Side-chain substitutions in a minibinder for a Phd/YefM antitoxin

The target is a type II toxin-antitoxin system Phd/YefM family antitoxin from Coriobacteriales, or possibly one domain of it: MRIVSSKTLRNDYSAVVADAHECGEPIFVTRNGAEDLVVMSHEAFLARERMLDERAAVLEAEADYRLRGVSYGLDDAASMLRAARSAQGVA

The starting design is a three-helix minibinder of 87 residues: MSESQPKFLPILMLMRALFYHVLPSAKDPEKSYRKIMELAYQIKEELEEDIERVEDPEEREALREMLEDAYERMTATLYEILKEKMQ

Computed backbone of the complex, before any changes:
């Protein structure tokens, strides 16, 4: 975990930016010894967003099965995907 | 807010939803995983063909990148699901 003060962020912005890009992990910014901000590269933020989306999709699929009793076989999935592709209207 | 969604995004989301459901509920996870990966690859190839028919070159490139990224993330997630089932 990488922690910097707000003074460090203000006075050494280029160094903090370089660390954020090199590390790929969040940098926590403190102010008066308390957590204030999180800084990360735009690329790292997007990667985190994609990872959270994948986790949510897995949890939603599990919930759909366990709470609703819905069950799909692979043949059902294949049929649904082929129908959805045809409905795109691109080809 | 916009009804303008990227082309193919809905089918990619559907593919994730279906496979993330099918694999964890399979009685034979290894066999199901192999069949899922075969189907995923077939669908990816078909979507690549559809993308190549998109006229705008910049849109075509963006869609290729979206497909590759979505496929890569989905296959990694499916492997993690398999590993959890094999424990």
């Amino acid at each position: 975990m990488r922690i910097v003060s707000s003074k460090t962020l203000r006075n050494d912005y280029s160094a903090v930016v370089a660390d954020a890009h090199e590390c790929g992990e969040p940098i926590f910014v403190t102010r008066n010894g308390a957590e204030d901000l999180v800084v990360m590269s735009h690329e790292a933020f997007l990667a985190r967003e994609r990872m959270l989306d994948e986790r949510a999709a897995v949890l939603e699929a599990e919930a759909d099965y366990r709470l609703r009793g819905v069950s799909y076989g692979l043949d059902d999935a294949a049929s649904m995907l082929r129908a959805a592709r045809s409905a795109q209207g691109v080809a | 807010m916009s009804e303008s969604q990227p082309k193919f995004l809905p089918i990619l989301m559907l593919m994730r939803a279906l496979f993330y459901h099918v694999l964890p509920s399979a009685k034979d996870p290894e066999k199901s995983y192999r069949k899922i990966m075969e189907l995923a690859y077939q669908i990816k190839e078909e979507l690549e063909e559809d993308i190549e028919r998109v006229e705008d070159p910049e849109e075509r490139e963006a869609l290729r990148e979206m497909l590759e990224d979505a496929y890569e993330r989905m296959t990694a997630t499916l492997y993690e699901i398999l590993k959890e089932k094999m424990q």

The site on the target includes an acidic helical stretch (Asp53, Glu54, Asp64), a loop around Tyr72, and a helix that runs from nonpolar Leu74 and Leu81 to basic Arg82 and Arg85, followed by a short tail. Every structure and outcome here is computed, and no binding has been measured. Each step modifies the parent, the best design so far, and its substitutions are kept only if the variant is superior.

1. H21R with S25A comes out ahead in the prediction and becomes the parent. Binder His21 hydrogen-bonds to the backbone of target Val70 and Tyr72; Arg21 instead forms a salt bridge with target Asp64 and a backbone-to-backbone bond with Tyr72. Binder Ala25, like the serine, rests on target Tyr65. Either the charge pair or alanine's preference for helices could explain the gain.

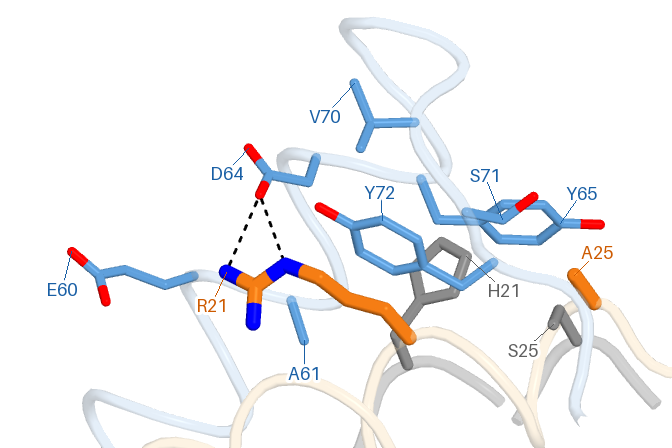
H21R and S25A near target Asp64, Tyr65 and Tyr72, with old side chains gray, new ones orange and target residues blue. Each close-up shows one of several predicted models, with close polar atoms joined by dashes; the discussion ignores those that don't recur across predictions.

2. P10D, A25S and K31E together are inferior by the score. Binder position 10 only grazes target Gln88, and position 31 has no lasting partner. The restored serine still meets target Tyr65, but binder Arg21 loses its backbone bond to Tyr72. No single substitution can be blamed.

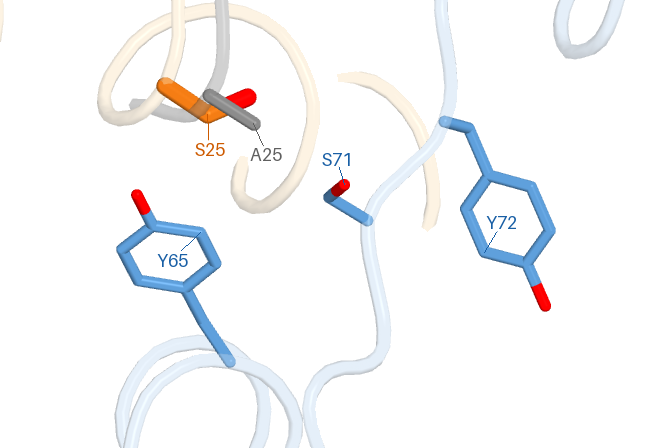
A25S beside target Tyr65, Ser71 and Tyr72.

3. K7Q finishes level with the parent. Both residues make a backbone hydrogen bond with target Gln88, which suggests that the lysine's charge matters little here.

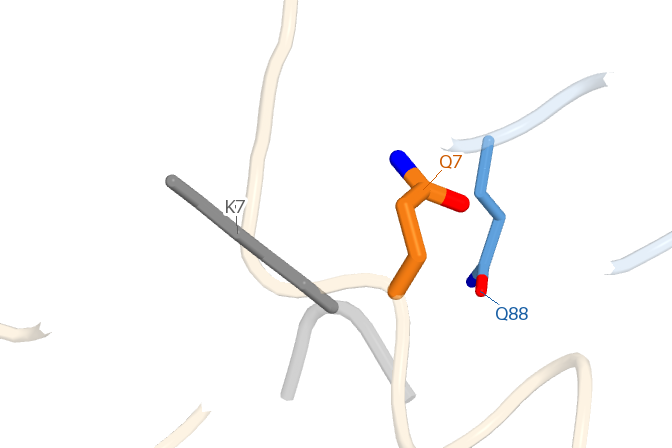
K7Q beside target Gln88.

4. L18Q falls far behind in the prediction. Binder Leu18 nestles among target Tyr72, Ala77, Met80 and Leu81, whereas the variant cannot be placed reliably. Burying a polar amide in this nonpolar hollow probably costs hydrogen bonds to water that the target cannot replace.

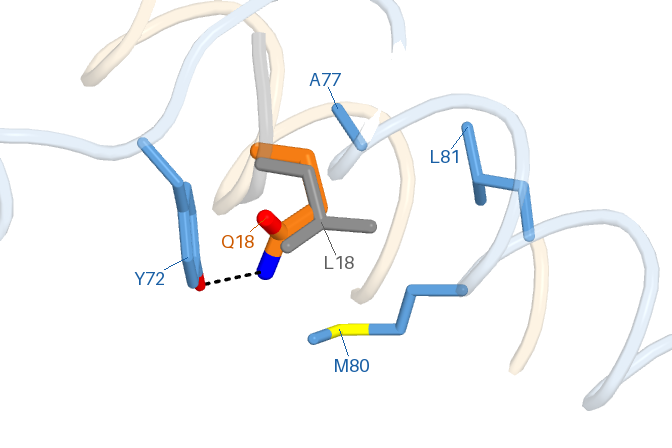
L18Q among target Tyr72, Ala77, Met80 and Leu81.

5. P24I is superior by the score and is carried forward. The proline lies against target Tyr65, while isoleucine also covers Ala61 and Glu62. Binder Phe19 and Leu39 gain contact with target Leu74, although contacts with Gln88 lapse. Broader packing may help, as may removing a proline, which cannot donate a backbone hydrogen bond, from the first helix.

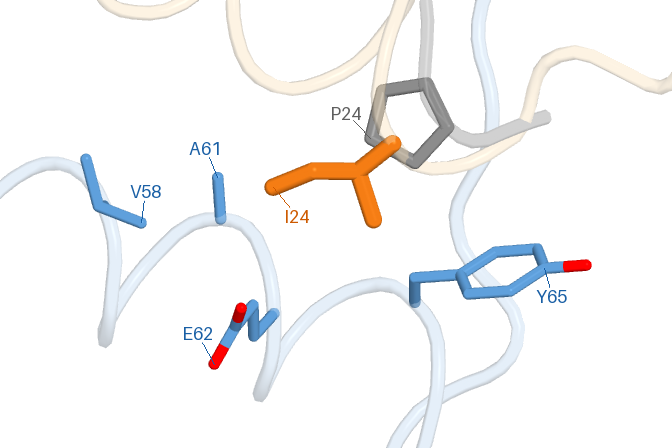
P24I against target Ala61, Glu62 and Tyr65.

6. With I24R and R73E, the design is far inferior by the score. In the parent, Ile24 covers target Ala61, Glu62 and Tyr65, and Arg73 lies by target Arg50 and Glu54. The variant has no dependable pose. Lost nonpolar packing or repulsion from Glu54 may outweigh any attraction to Arg50.

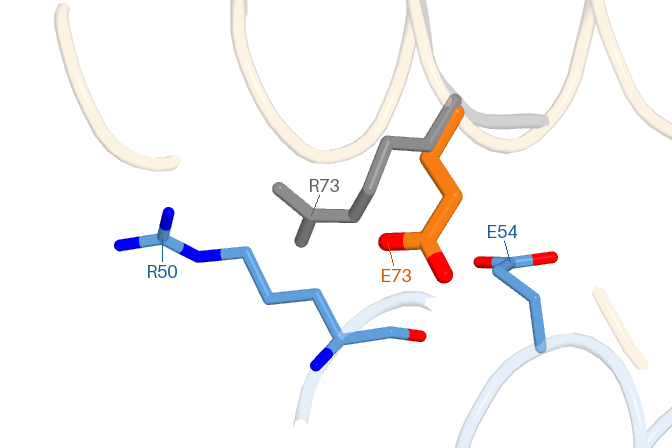
R73E near target Arg50 and Glu54, with the variant laid onto the parent's pose.

7. R21V, I36W and L39H come out far behind, leaving the predicted arrangement uncertain. Valine cannot keep the salt bridge to target Asp64, and histidine puts a polar ring where leucine meets target Leu74 and Ala78. Tryptophan adds bulk at the interface margin. Any of these could be responsible.

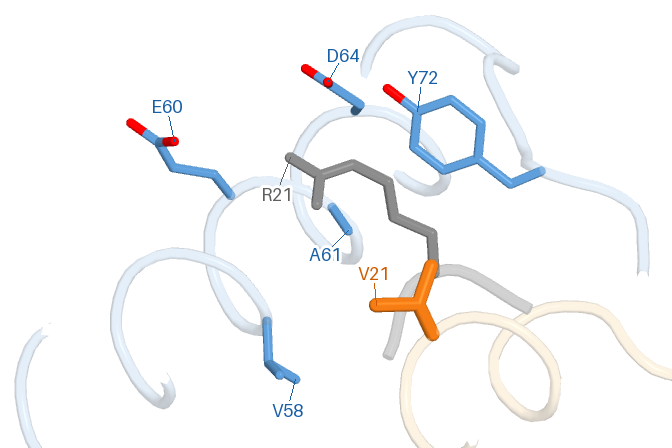
R21V near target Ala61, Asp64 and Tyr72.

8. R16F with K35W is far inferior by the score. Binder Arg16 forms salt bridges with target Asp53 and Glu54, whereas phenylalanine finds no stable partner. Tryptophan retains the lysine's contact with target Leu74, so the lost charge pairs are a plausible cause, though not an isolated one.

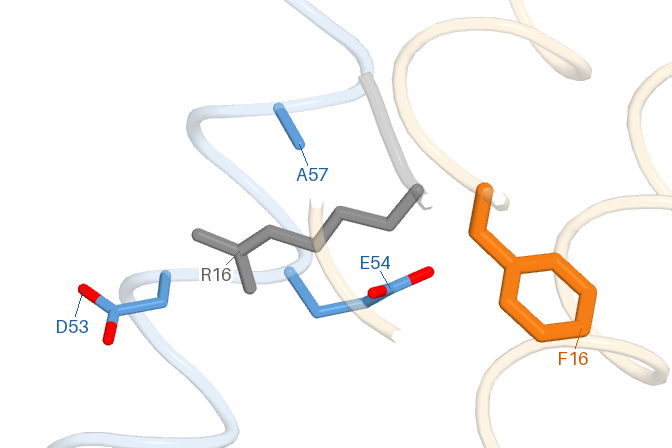
R16F near target Asp53, Glu54 and Ala57.

9. I11K leaves the design behind in the prediction. The isoleucine sits against target Ala84 and Arg85, and the lysine contacts Gln88 instead. A compact nonpolar group probably suits this spot better than a positive charge near Arg85.

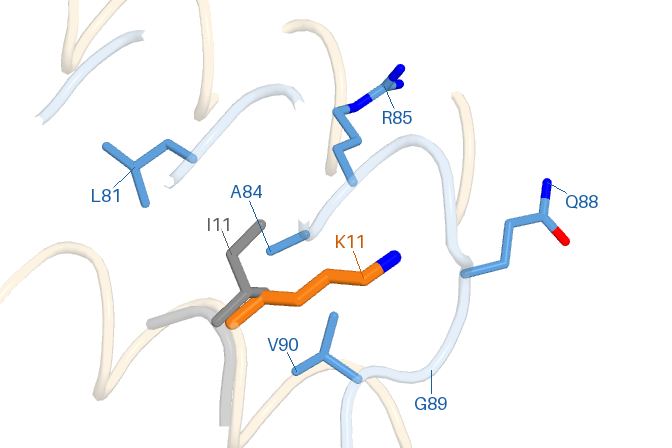
I11K near target Ala84, Arg85 and Gln88.

10. F8L, R21N and K35E come out ahead, and all pass into the parent. Binder Asn21 gives up the salt bridge but hydrogen-bonds to the backbone of target Val70 and Tyr72, a role well suited to an amide. Binder Leu8 meets target Val90 where phenylalanine met Gln88, and both it and binder Lys7 gain backbone bonds to Val90. Binder Glu35 only brushes target Leu74, on which the lysine rested. The gain may arise at the loop, the tail or both.

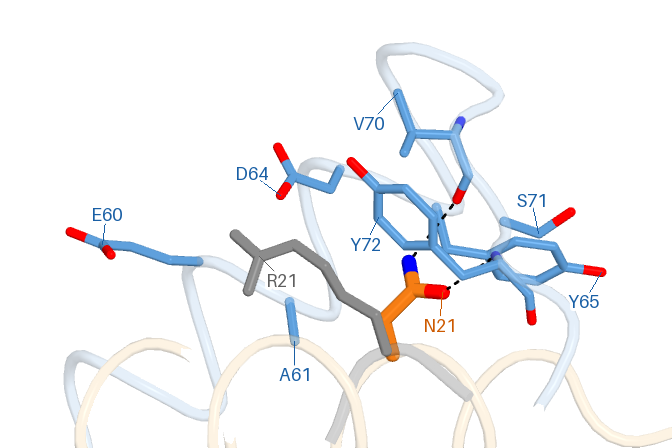
R21N near target Asp64, Val70 and Tyr72.

11. E59L makes no appreciable difference to the score. Either side chain scarcely reaches target Ala91, and added packing elsewhere, on target Gln88 and Val90, brings no evident benefit.

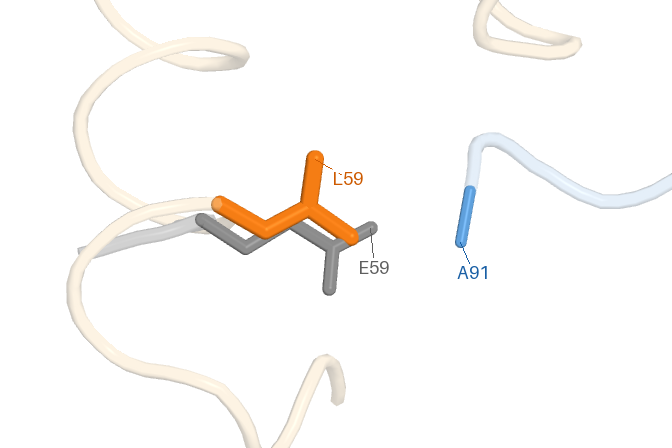
E59L beside target Ala91.

12. N21L, I36L and L63V prove far inferior by the score, and no reliable complex emerges. Binder positions 36 and 63 are peripheral to the interface. Suspicion falls on position 21, where leucine cannot reproduce the amide's hydrogen bonds to the target loop, although effects on the binder's fold remain possible.

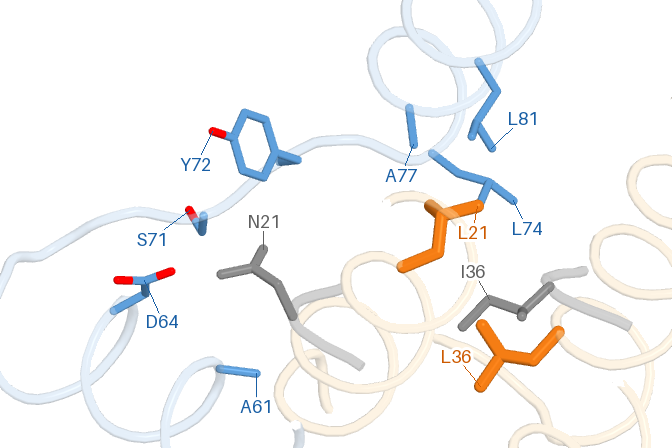
N21L and I36L near target Tyr72 and Leu74, with the variant laid onto the parent's pose.

13. L8G, A25D and L39Y put the design far behind, with no trustworthy placement. The parent's residues contact target Val90, Tyr65, and Leu74 with Ala78, respectively. Glycine may loosen the helix, aspartate brings charge to an aromatic surface, and tyrosine may be too large, but these effects cannot be separated.

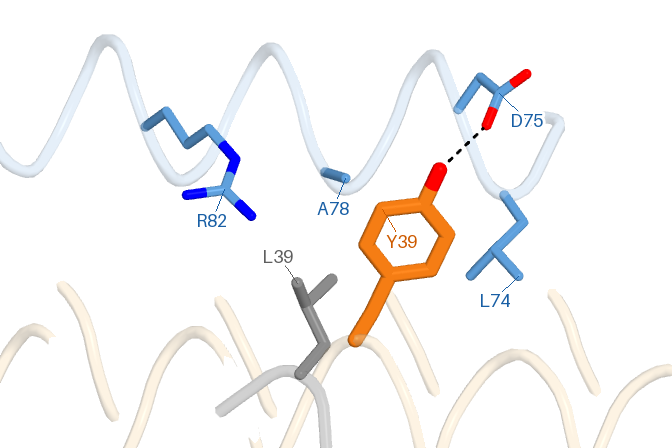
L39Y near target Leu74, Ala78 and Arg82.

14. The combination of Y20K, V22Y and V54M is far inferior by the score. Binder Tyr20 hydrogen-bonds to target Glu54 and covers Ala57 and Val58; in a shifted pose, lysine pairs with target Glu60 and Asp64 instead. Binder Tyr22 stays on target Tyr72 and Leu74, while binder Met54 has no steady contact and Lys7 loses its bonds to the tail. New salt bridges apparently do not compensate for the disrupted fit.

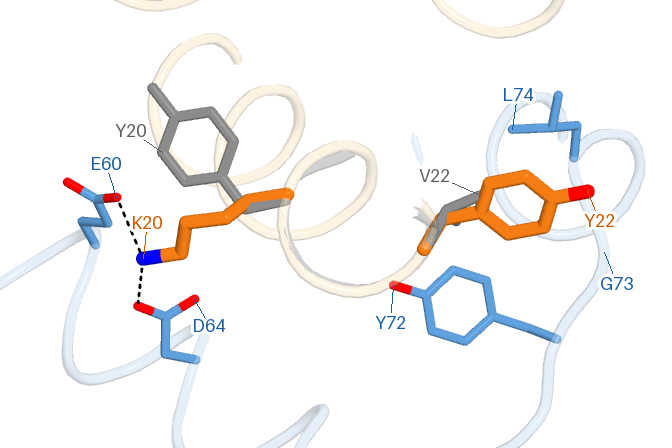
V22Y and Y20K near target Glu60, Asp64, Tyr72 and Leu74, with the parent laid onto the new pose.

15. L8V, Y20K and I51L also come out far behind, this time without a credible pose. Binder position 8 lies on target Val90 in the parent, and position 51 skims it. The recurrence of Y20K suggests that the tyrosine matters, though neither step isolates it.

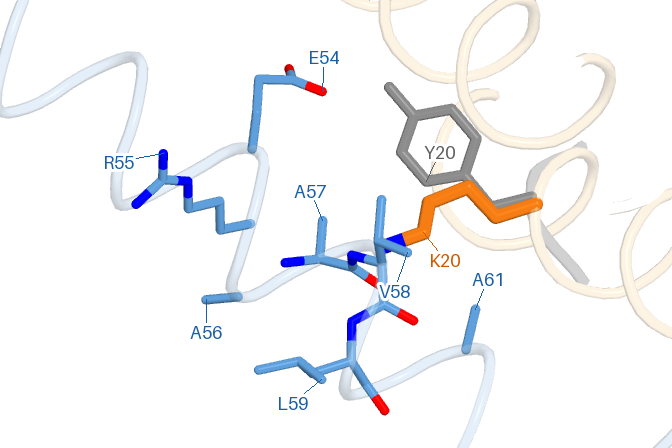
Y20K near target Glu54, Ala57 and Val58, with the variant laid onto the parent's pose.

16. N21D is inferior by the score. Aspartate still hydrogen-bonds to target Tyr72, but loses the bond to Val70 and sits close to Asp64. Since the two side chains are similar in shape, charge repulsion and loss of the amide donor are the likely costs.

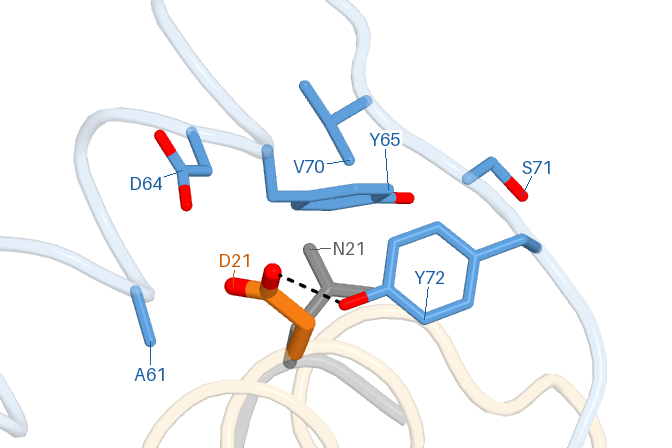
N21D near target Asp64, Val70 and Tyr72.

17. R16F alone comes out behind in the prediction. The ring settles on target Glu54 and Val58, but the salt bridges to Asp53 and Glu54 disappear, as does the hydrogen bond from binder Tyr20. Nonpolar contact seems a poor exchange for charge pairing on this acidic patch.

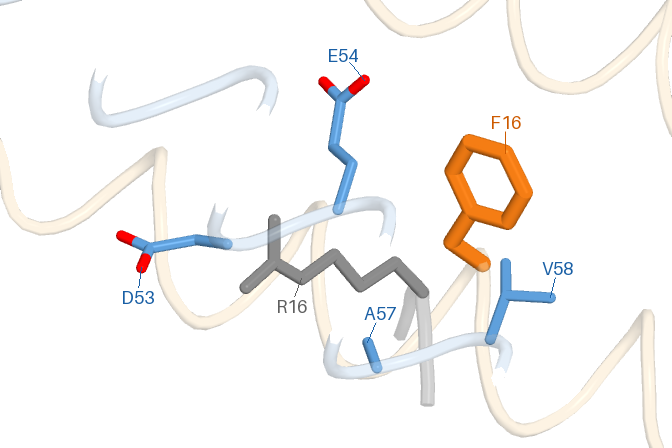
R16F near target Asp53, Glu54 and Val58.

18. A17M roughly ties with the parent and is not kept. The alanine hardly contacts target Ala61, while methionine reaches Tyr72. The contacts do not explain why this extra packing yields nothing.

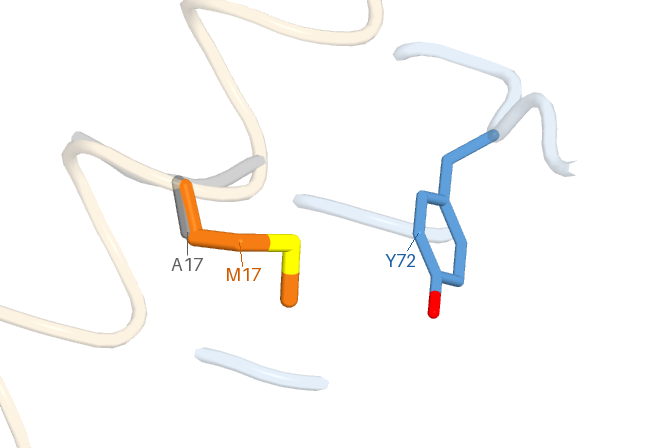
A17M beside target Tyr72.

19. Y20I, I24L and I36L are inferior by the score. Binder Ile20 preserves packing on target Ala57 and Val58 but cannot hydrogen-bond to Glu54, and binder Leu24 lacks the contact with target Tyr65. These losses may outweigh the closer approach of binder Leu36 to target Leu74.

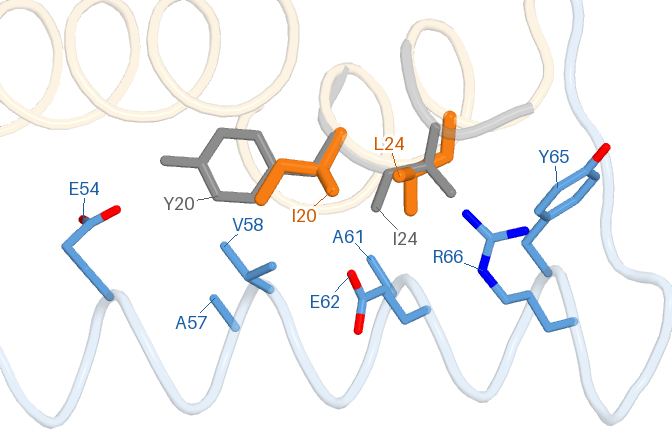
I24L and Y20I near target Glu54, Val58, Ala61 and Tyr65.

The best design is that of step 10, which carries F8L, H21N, P24I, S25A and K35E and stands far ahead of the start in the prediction: MSESQPKLLPILMLMRALFYNVLIAAKDPEKSYREIMELAYQIKEELEEDIERVEDPEEREALREMLEDAYERMTATLYEILKEKMQ

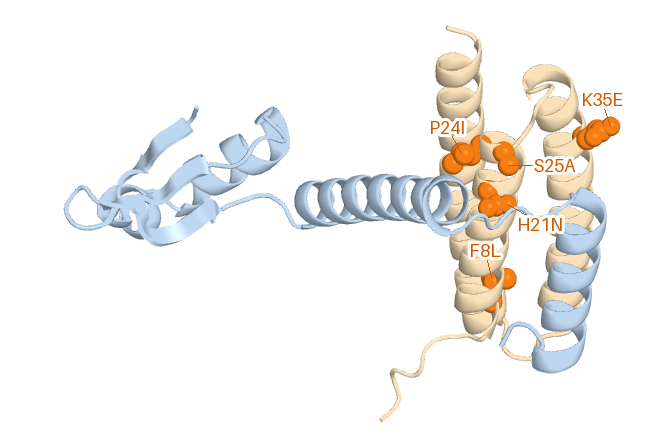
The final complex, with the target pale blue, the binder pale orange and side chains that differ from the start as orange spheres.

The predictions favor a binder whose first helix matches the changing chemistry along the site. Binder Leu18 fills the hollow by target Tyr72 and Leu81, Ile11 covers target Ala84, and Ile24 spans target Ala61, Glu62 and Tyr65, so all three positions call for nonpolar side chains. The acidic patch favors arginine at binder position 16 and, on less direct evidence, tyrosine at 20. Position 21 suits a hydrogen-bond donor, either asparagine for the loop backbone or arginine for target Asp64. Binder Leu8 and Ala25 accompany gains but are never tested alone. On the binder's second helix, Leu39 meets target Leu74, while Glu46 and Asp50, never varied, complement the basic patch of target Arg82 and Arg85.

The predictions disfavor a polar residue at binder position 18, lysine at 11, phenylalanine at 16, an acid at 21 and proline at 24. Lysine at 20 and nonpolar residues at 21 are also suspect, while extra hydrophobic bulk at 17 or 59 offers no computed advantage.